A surface that mixes positive charges with small nonpolar patches poses a chemical problem: a binder must displace water from it while offering each group a suitable new partner. Here that surface belongs to a winged helix-turn-helix transcriptional regulator from Pseudomonadota, and the binder is a helical miniprotein of 63 residues.

Target sequence: MRHLDSSHIHQLADMFRLLGDPSRLRLVVTLCGGALPATTAAEAAGLSPQLASHHLRLLKAARLVRGIRHGRQIFYDVADDHVRHMLADMAAHVAEPHKEDSALDDHLEHTA

Starting binder: SEEEKEERKEERADEIDDYADFYVMAIMREGEENGESEEEVFEKILKVMKAADKLIDEVFDAQ

The two are predicted to dock like this:
């Protein structure tokens, strides 16, 4: 987190703002599993091809995903391992039991 | 060679996309500053993306 100036904070805020949309977030999470053409990513994320294509290009413009060109076709991937690791860490965080509630529930379950 | 010609087309297509990406981010920043709705901003971005797609098609359709 070193060397973040005001410009970098704005760029980072834009990235999080874009990820705050469930459809865009689902697309990026899908791409964490590997590069995909837009149509395949759309299917995996449950989106129409048109909506997925627009979101992917927006995510690319914000540097959350990158395009890998093969002729006219673009395969999309997460921009780099920084983005991939951040999403993986946040997913792991969300999946962890809430300490106060989970400790009580776990105790009751084990005694049953 | 045909391979070199195709590589130059791909490079030009990438340049067009990079320029479009710059405008998309500028539109997003301006929309937030001006309090535009997400739909208003999206429509402006869509126009930039369509224009970029058209230019890229022209690159690949050229001799």
């Amino acid at each position: 987190m070193r060397h973040l100036d005001s410009s970098h904070i704005h760029q980072l805020a834009d990235m999080f703002r874009l990820l705050g949309d469930p459809s865009r977030l689902r697309l990026v999470v899908t791409l964490c599993g590997g590069a995909l053409p837009a149509t395949t990513a759309a299917e995996a994320a449950g989106l129409s091809p048109q909506l997925a294509s627009h979101h992917l290009r927006l995510l690319k413009a914000a540097r959350l995903v990158r395009g890998i060109r093969h002729g006219r076709q673009i395969f999309y991937d997460v921009a780099d391992d920084h983005v991939r690791h951040m999403l993986a860490d946040m997913a792991a965080h969300v999946a962890e039991p809430h300490k106060e509630d989970s400790a009580l529930d776990d105790h009751l379950e084990h005694t049953a | 060679s045909e391979e070199e010609k195709e590589e130059r087309k791909e490079e030009r297509a990438d340049e067009i996309d990079d320029y479009a990406d710059f405008y998309v981010m500028a539109i997003m920043r301006e929309g937030e500053e001006n309090g535009e709705s997400e739909e208003e901003v999206f429509e402006k971005i869509l126009k930039v993306m369509k224009a970029a797609d058209k230019l890229i098609d022209e690159v690949f359709d050229a001799q």

All structures and outcomes here are model predictions, so experiments might show something different. Substitutions are always in the binder, and each variant is made from and compared with the running best, initially the starting design.

## Variant 1

Binder Asp21 pairs with target Lys60, while Met25, Met49 and Phe60 rest against the target around Ala61, Leu58 and Gly71, respectively. Is D21Y/M25F/M49E/F60K predicted to harm or help the complex?

To harm it greatly. No reliable binding arrangement emerges, so the cause is uncertain, though removing a salt bridge while charging nonpolar positions is plausibly costly.

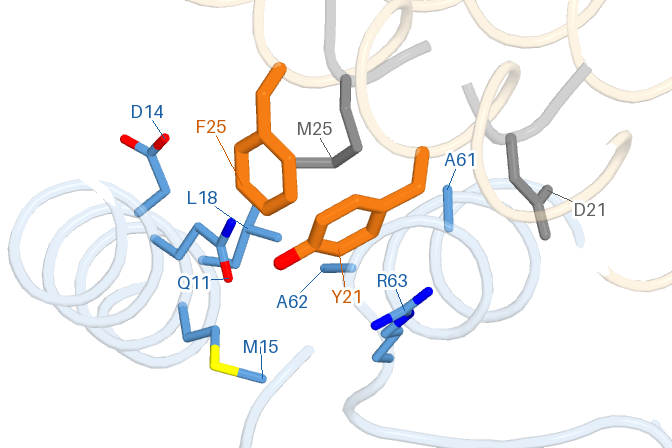
M25F and D21Y near target Asp14, Ala61 and Ala62, with old side chains gray, new ones orange and target residues blue. Each close-up shows one of several predicted models, with close polar atoms joined by dashes; the discussion ignores those that don't recur across predictions.

## Variant 2

Binder Glu6 grazes target Gly71, and Leu46 lies against target His54. What is E6M/L46R likely to do to binding?

Likely enhance it, and this becomes the running best. Met6 and Arg46 only brush those same partners, and binder Met49 loses a backbone hydrogen bond to target Arg57. The contacts do not explain the gain.

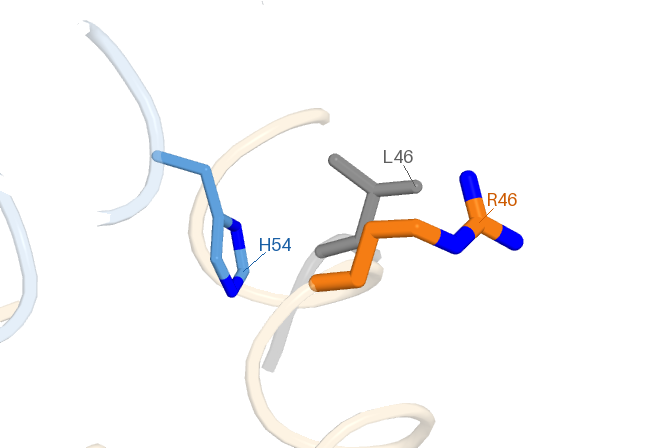
L46R beside target His54.

## Variant 3

Binder Asp17 now pairs with target Arg57 and Arg69, and Phe42 leans on target His54. Is D17E/F42S predicted to strengthen or weaken binding?

To strengthen it greatly, and both substitutions carry forward. Glu17 bridges target Lys60 and Arg69, Ser42 has no lasting contact, and binder Met49 regains its backbone hydrogen bond. Glutamate's extra carbon may position the charge better, although its effect is not isolated.

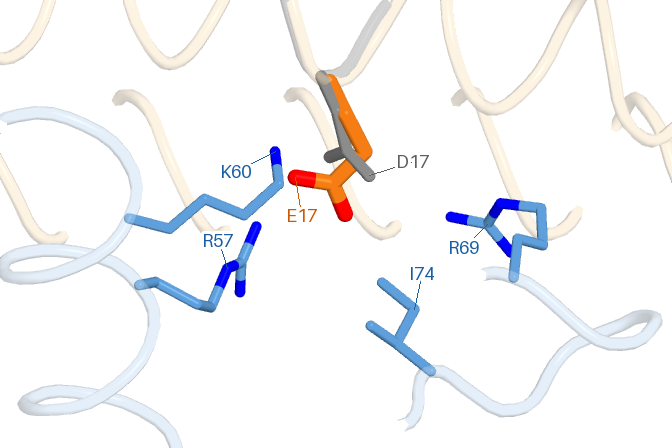
D17E among target Arg57, Lys60 and Arg69.

## Variant 4

Binder Met6 skims target Gly71, Glu17 bridges target Lys60 and Arg69, Met25 covers target Ala61 and Ala62, and Phe60 meets target Gly71 and Arg72. Is predicted binding impaired by M6V/E17D/M25F/F60Y?

Yes, severely. Val6 disengages, Asp17 trades target Lys60 for Arg57, and Phe25 moves to target Gln11. Tyr60 adds a hydrogen bond to target Gly71's backbone, apparently too little to compensate.

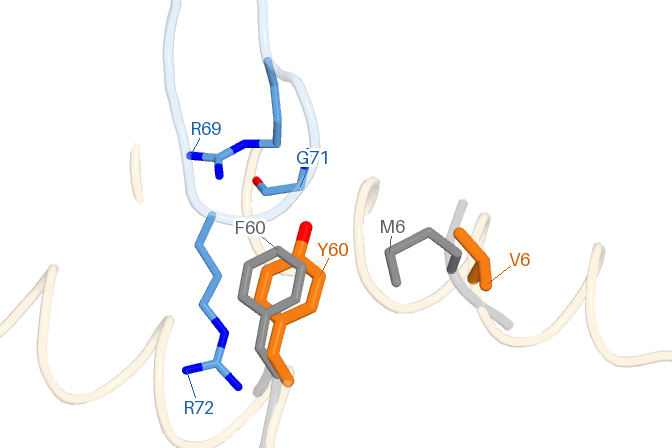
F60Y and M6V near target Arg69, Gly71 and Arg72.

## Variant 5

Binder Asp14, Glu17 and Asp21 form a salt-bridge network with target Lys60 and Arg69, while Phe60 sits on the target's Gly71–Arg72 loop. Is D14W/E17W/D21L/F60T harmful or helpful to the modelled complex?

Very harmful. The binder cannot be placed with confidence, perhaps because those positive groups lose their acidic partners.

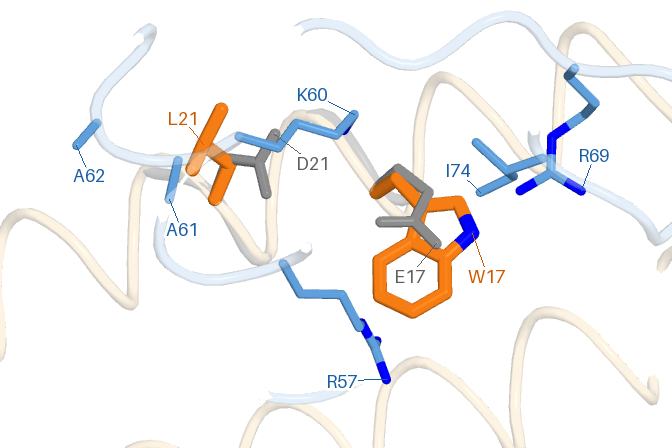
E17W and D21L, overlaid on the earlier pose, near target Lys60, Ala61 and Arg69.

## Variant 6

Binder Asp14 pairs with target Arg69, Ser42 has no steady partner, Arg46 grazes target His54, and Met49 contacts target His54, Arg57 and Leu58. What is D14N/S42F/R46L/M49W likely to do to binding?

Likely enhance it, giving a new running best. Asn14 hydrogen-bonds to Arg69, the restored Phe42 rests on His54, and the restored Leu46 brushes it. Trp49 covers methionine's patch, perhaps more fully with its broad ring, and binder Glu17 adds a salt bridge to Arg57. No substitution can take sole credit.

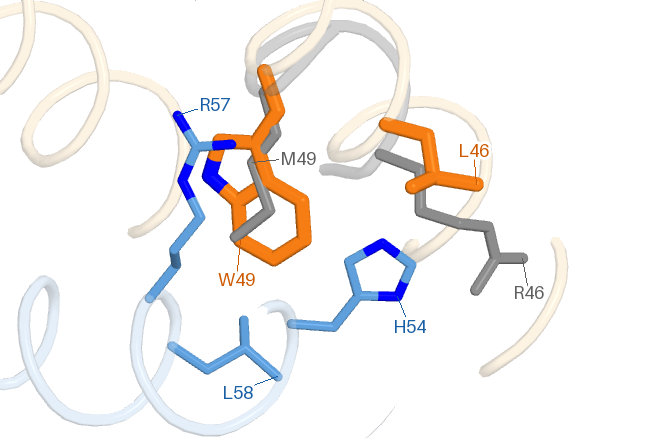
M49W and R46L beside target His54, Arg57 and Leu58.

## Variant 7

Binder Asp21 pairs with target Lys60 and, like Val24, touches target Ala61. Phe42 meets target His54, and Phe60 the target loop. Is D21L/V24I/F42L/F60I predicted to strengthen or weaken binding?

To weaken it greatly. Leu21 and Ile24 make only glancing contacts, Leu42 shifts to target Leu51, and Ile60 retains just target Gly71. Binder Glu17 also loses Lys60, so unpairing that lysine may contribute.

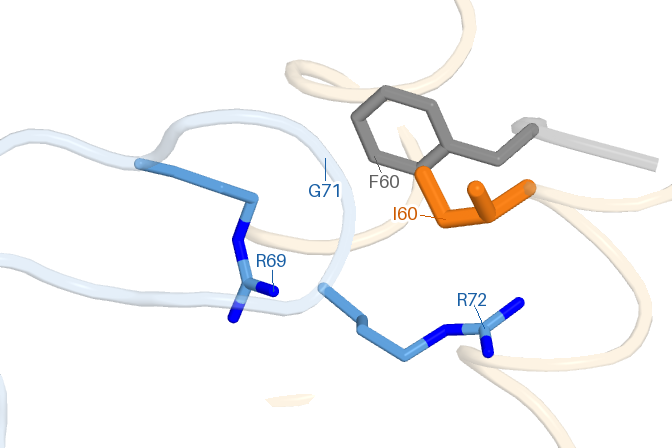
F60I near target Arg69, Gly71 and Arg72.

## Variant 8

Binder Glu17 bridges target Arg57, Lys60 and Arg69, and Phe60 lies along the target loop. Is computed binding impaired by E17R/F60L?

Yes, badly, and no dependable arrangement is found. An arginine amid these positive charges would probably be repelled, though losing the phenylalanine ring may matter too.

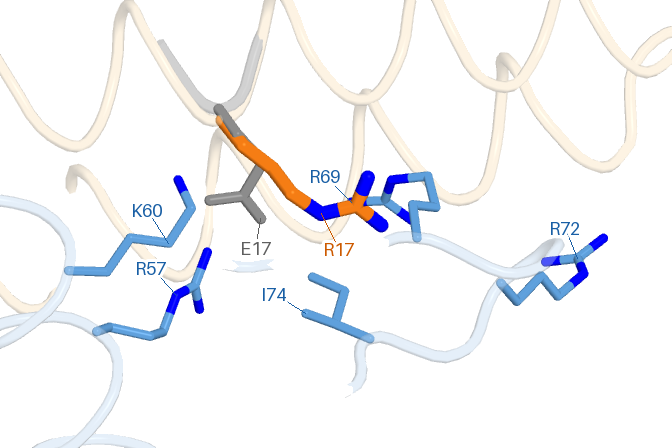
E17R, overlaid on the earlier pose, among target Arg57, Lys60 and Arg69.

## Variant 9

Binder Glu17 holds that basic cluster, Met25 touches target Asp14, Ala61 and Ala62, Trp49 covers target His54, Arg57 and Leu58, and Asp57 pairs with target Arg72. Is E17D/M25D/W49E/D57F expected to harm or help the complex?

To harm it greatly, and the binder shifts. Asp17 misses target Lys60, Asp25 disengages, and Phe57 merely rests against Arg72. Glu49 gains a salt bridge to Arg57 and a hydrogen bond to target Ser53, which seemingly cannot repay the losses.

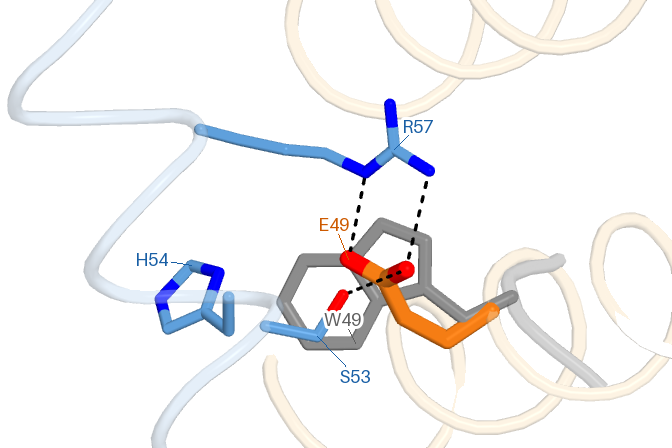
W49E near target Ser53, His54 and Arg57, with the old binder overlaid on the new pose.

## Variant 10

Binder Glu17 engages the target's basic cluster, Met25 its alanines, Trp49 its Leu58 patch and Phe60 its loop. What is E17Q/M25L/W49Y/F60D likely to do to binding?

Likely diminish it sharply. With no trustworthy pose, the lost charge at 17 and lost ring at 60 are only suspects.

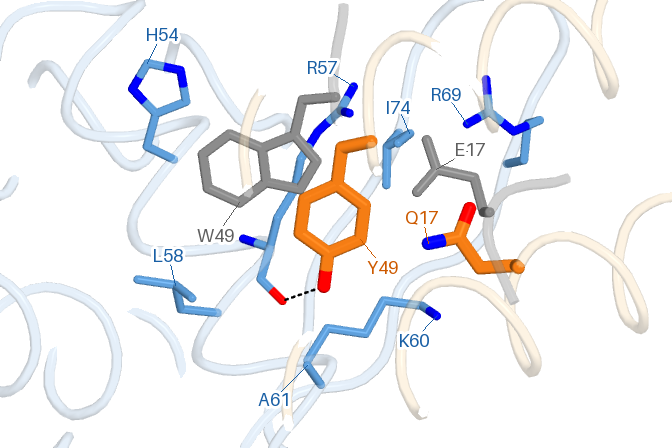
W49Y and E17Q near target His54, Arg57, Lys60 and Arg69.

## Variant 11

Binder Asn14 hydrogen-bonds to target Arg69, and Met28 nestles against target Leu18. Is N14Q/M28E predicted to strengthen or weaken binding?

To weaken it greatly, leaving the binder's placement uncertain. A carboxylate beside leucine could shed water without gaining a partner, though the longer amide at 14 might also fit poorly.

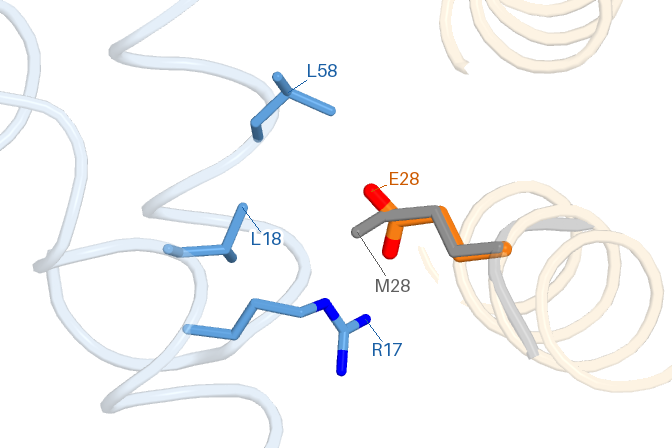
M28E, overlaid on the earlier pose, near target Arg17, Leu18 and Leu58.

## Variant 12

Binder Asp21 contacts target Lys60 and Ala61, while Leu46 skims target His54. Is predicted binding impaired by D21A/L46V?

Yes, severely. Ala21 makes only faint contacts, Val46 has no steady ones, and binder Val24 and Met25 leave Ala61. Binder Asp18 picks up Lys60, which suggests that the location of the salt bridge matters.

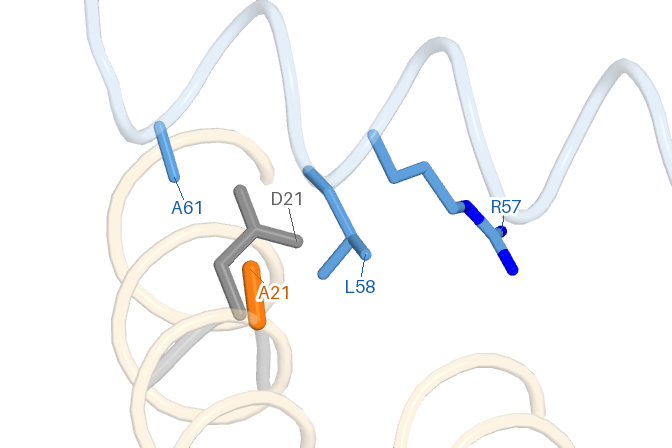
D21A near target Arg57, Leu58 and Ala61, with the old binder overlaid on the new pose.

## Variant 13

Binder Glu32 pairs with target Arg17 but sits near the like-charged target Asp14. Leu46 grazes target His54, while Asp57 and Phe60 hold the target loop. Is E32N/L46R/D57M/F60L harmful or helpful to the modelled complex?

Harmful. Asn32 still touches Arg17, Arg46 has no lasting contact, and Leu60 meets target Arg72, which Met57 only brushes. Lost salt bridges, including binder Glu17's to target Lys60, probably outweigh any relief from repulsion.

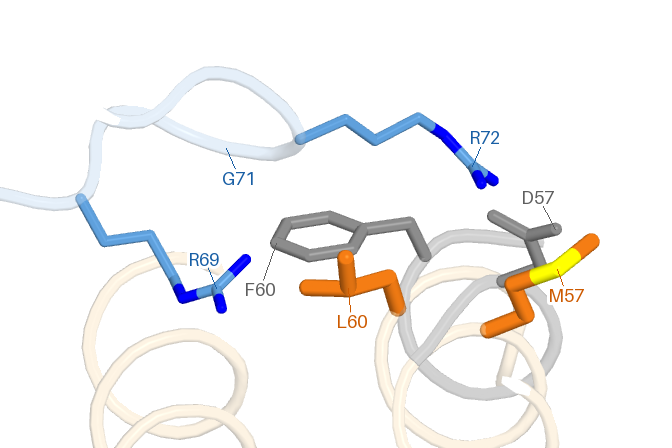
F60L and D57M near target Arg69, Gly71 and Arg72.

## Variant 14

Binder Asp21 pairs with target Lys60 and shares target Ala61 with Val24. What is D21K/V24A likely to do to binding?

Likely diminish it greatly. Lys21 still touches Ala61, but Ala24 disengages and binder Glu17 loses Lys60. Reversing the charge beside that lysine is a plausible cause.

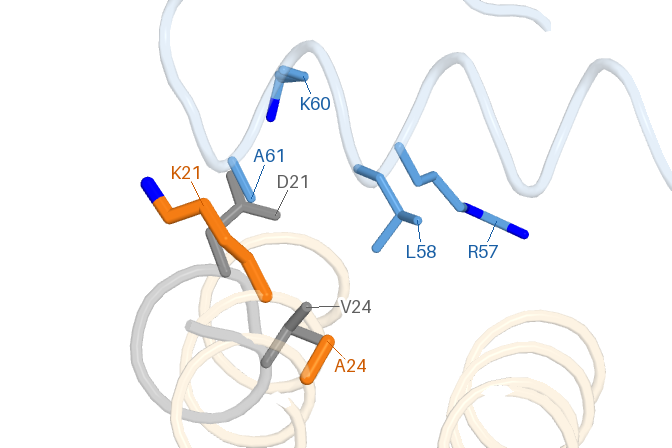
D21K and V24A near target Lys60 and Ala61.

## Variant 15

Binder Met28 touches target Leu18, and Phe60 covers target Gly71 and Arg72. Is M28F/F60T predicted to strengthen or weaken binding?

To weaken it greatly. Phe28 keeps Leu18 and adds target Arg17, but Thr60 has no steady partner, and binder Glu10 releases target Arg69 and Gly71. A loosened hold on the loop may be responsible.

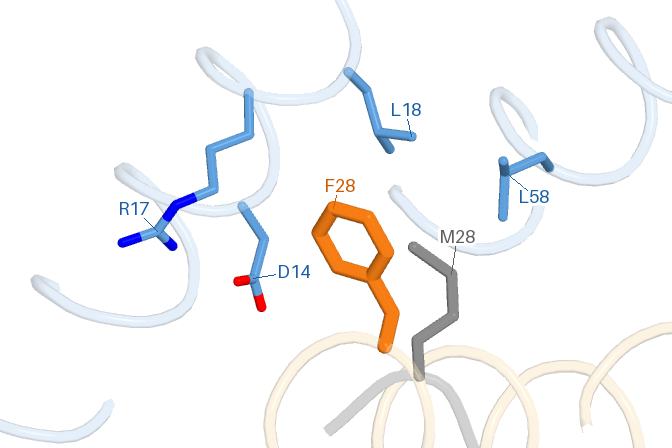
M28F beside target Arg17 and Leu18.

## Variant 16

Binder Glu17 bridges the target's basic cluster, Phe42 and Trp49 share target His54, and Phe60 covers the target loop. Is computed binding impaired by E17D/F42L/W49F/F60L?

Yes, heavily. On the target, Asp17 retains only Arg69, Leu42 grazes Leu58, Phe49 keeps Arg57 and Leu58 without His54, and Leu60 loses Gly71. These smaller side chains seem to lack the necessary reach.

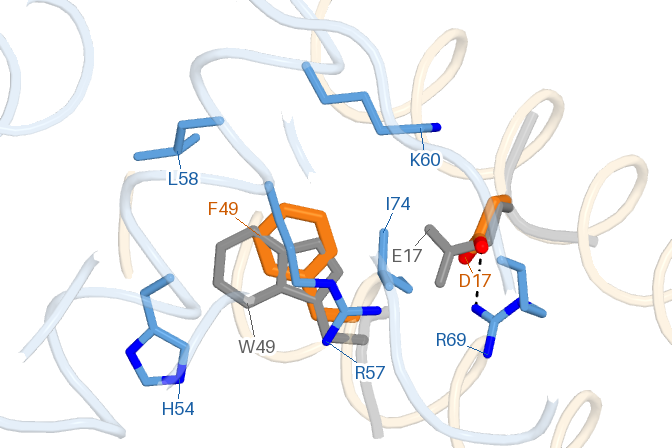
E17D and W49F near target His54, Arg57, Lys60 and Arg69.

## What the target wants

Variant 6 is the overall best, predicted to bind far better than the start, with the net substitutions E6M/D14N/D17E/M49W.

Final binder: SEEEKMERKEERANEIEDYADFYVMAIMREGEENGESEEEVFEKILKVWKAADKLIDEVFDAQ

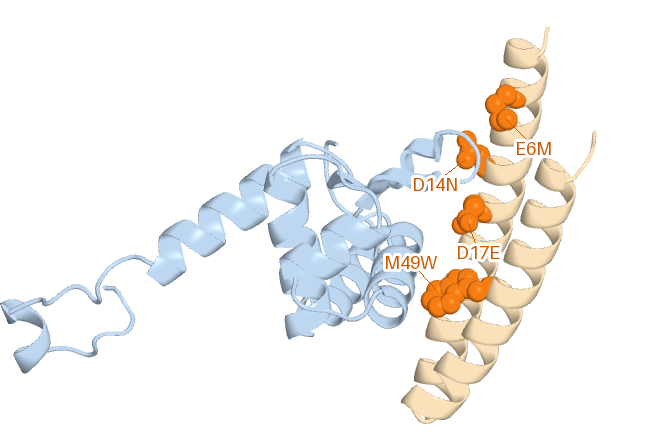
The final complex, with the target pale blue, the binder pale orange and side chains that differ from the start as orange spheres.

The predictions favor well-placed acids facing the target's positive charges: Glu17 among target Arg57, Lys60 and Arg69, and Asp21 beside Lys60. Binder Glu32, Asp53, Asp57 and Asp61 add further salt bridges, while neutral asparagine serves at position 14.

They also favor nonpolar packing alongside those charges: Val24 and Met25 on target Ala61, Met28 on target Leu18, a broad tryptophan at 49 over target His54, Arg57 and Leu58, and phenylalanine at 60 on the target loop. Binder positions 42 and 46 appear more tolerant.

Because substitutions always come in groups, these preferences are inferences. Within that limit, the predictions argue against shortening Glu17, removing or reversing the charge at 17 or 21, putting acids at 25, 28 or 49, and replacing Phe60.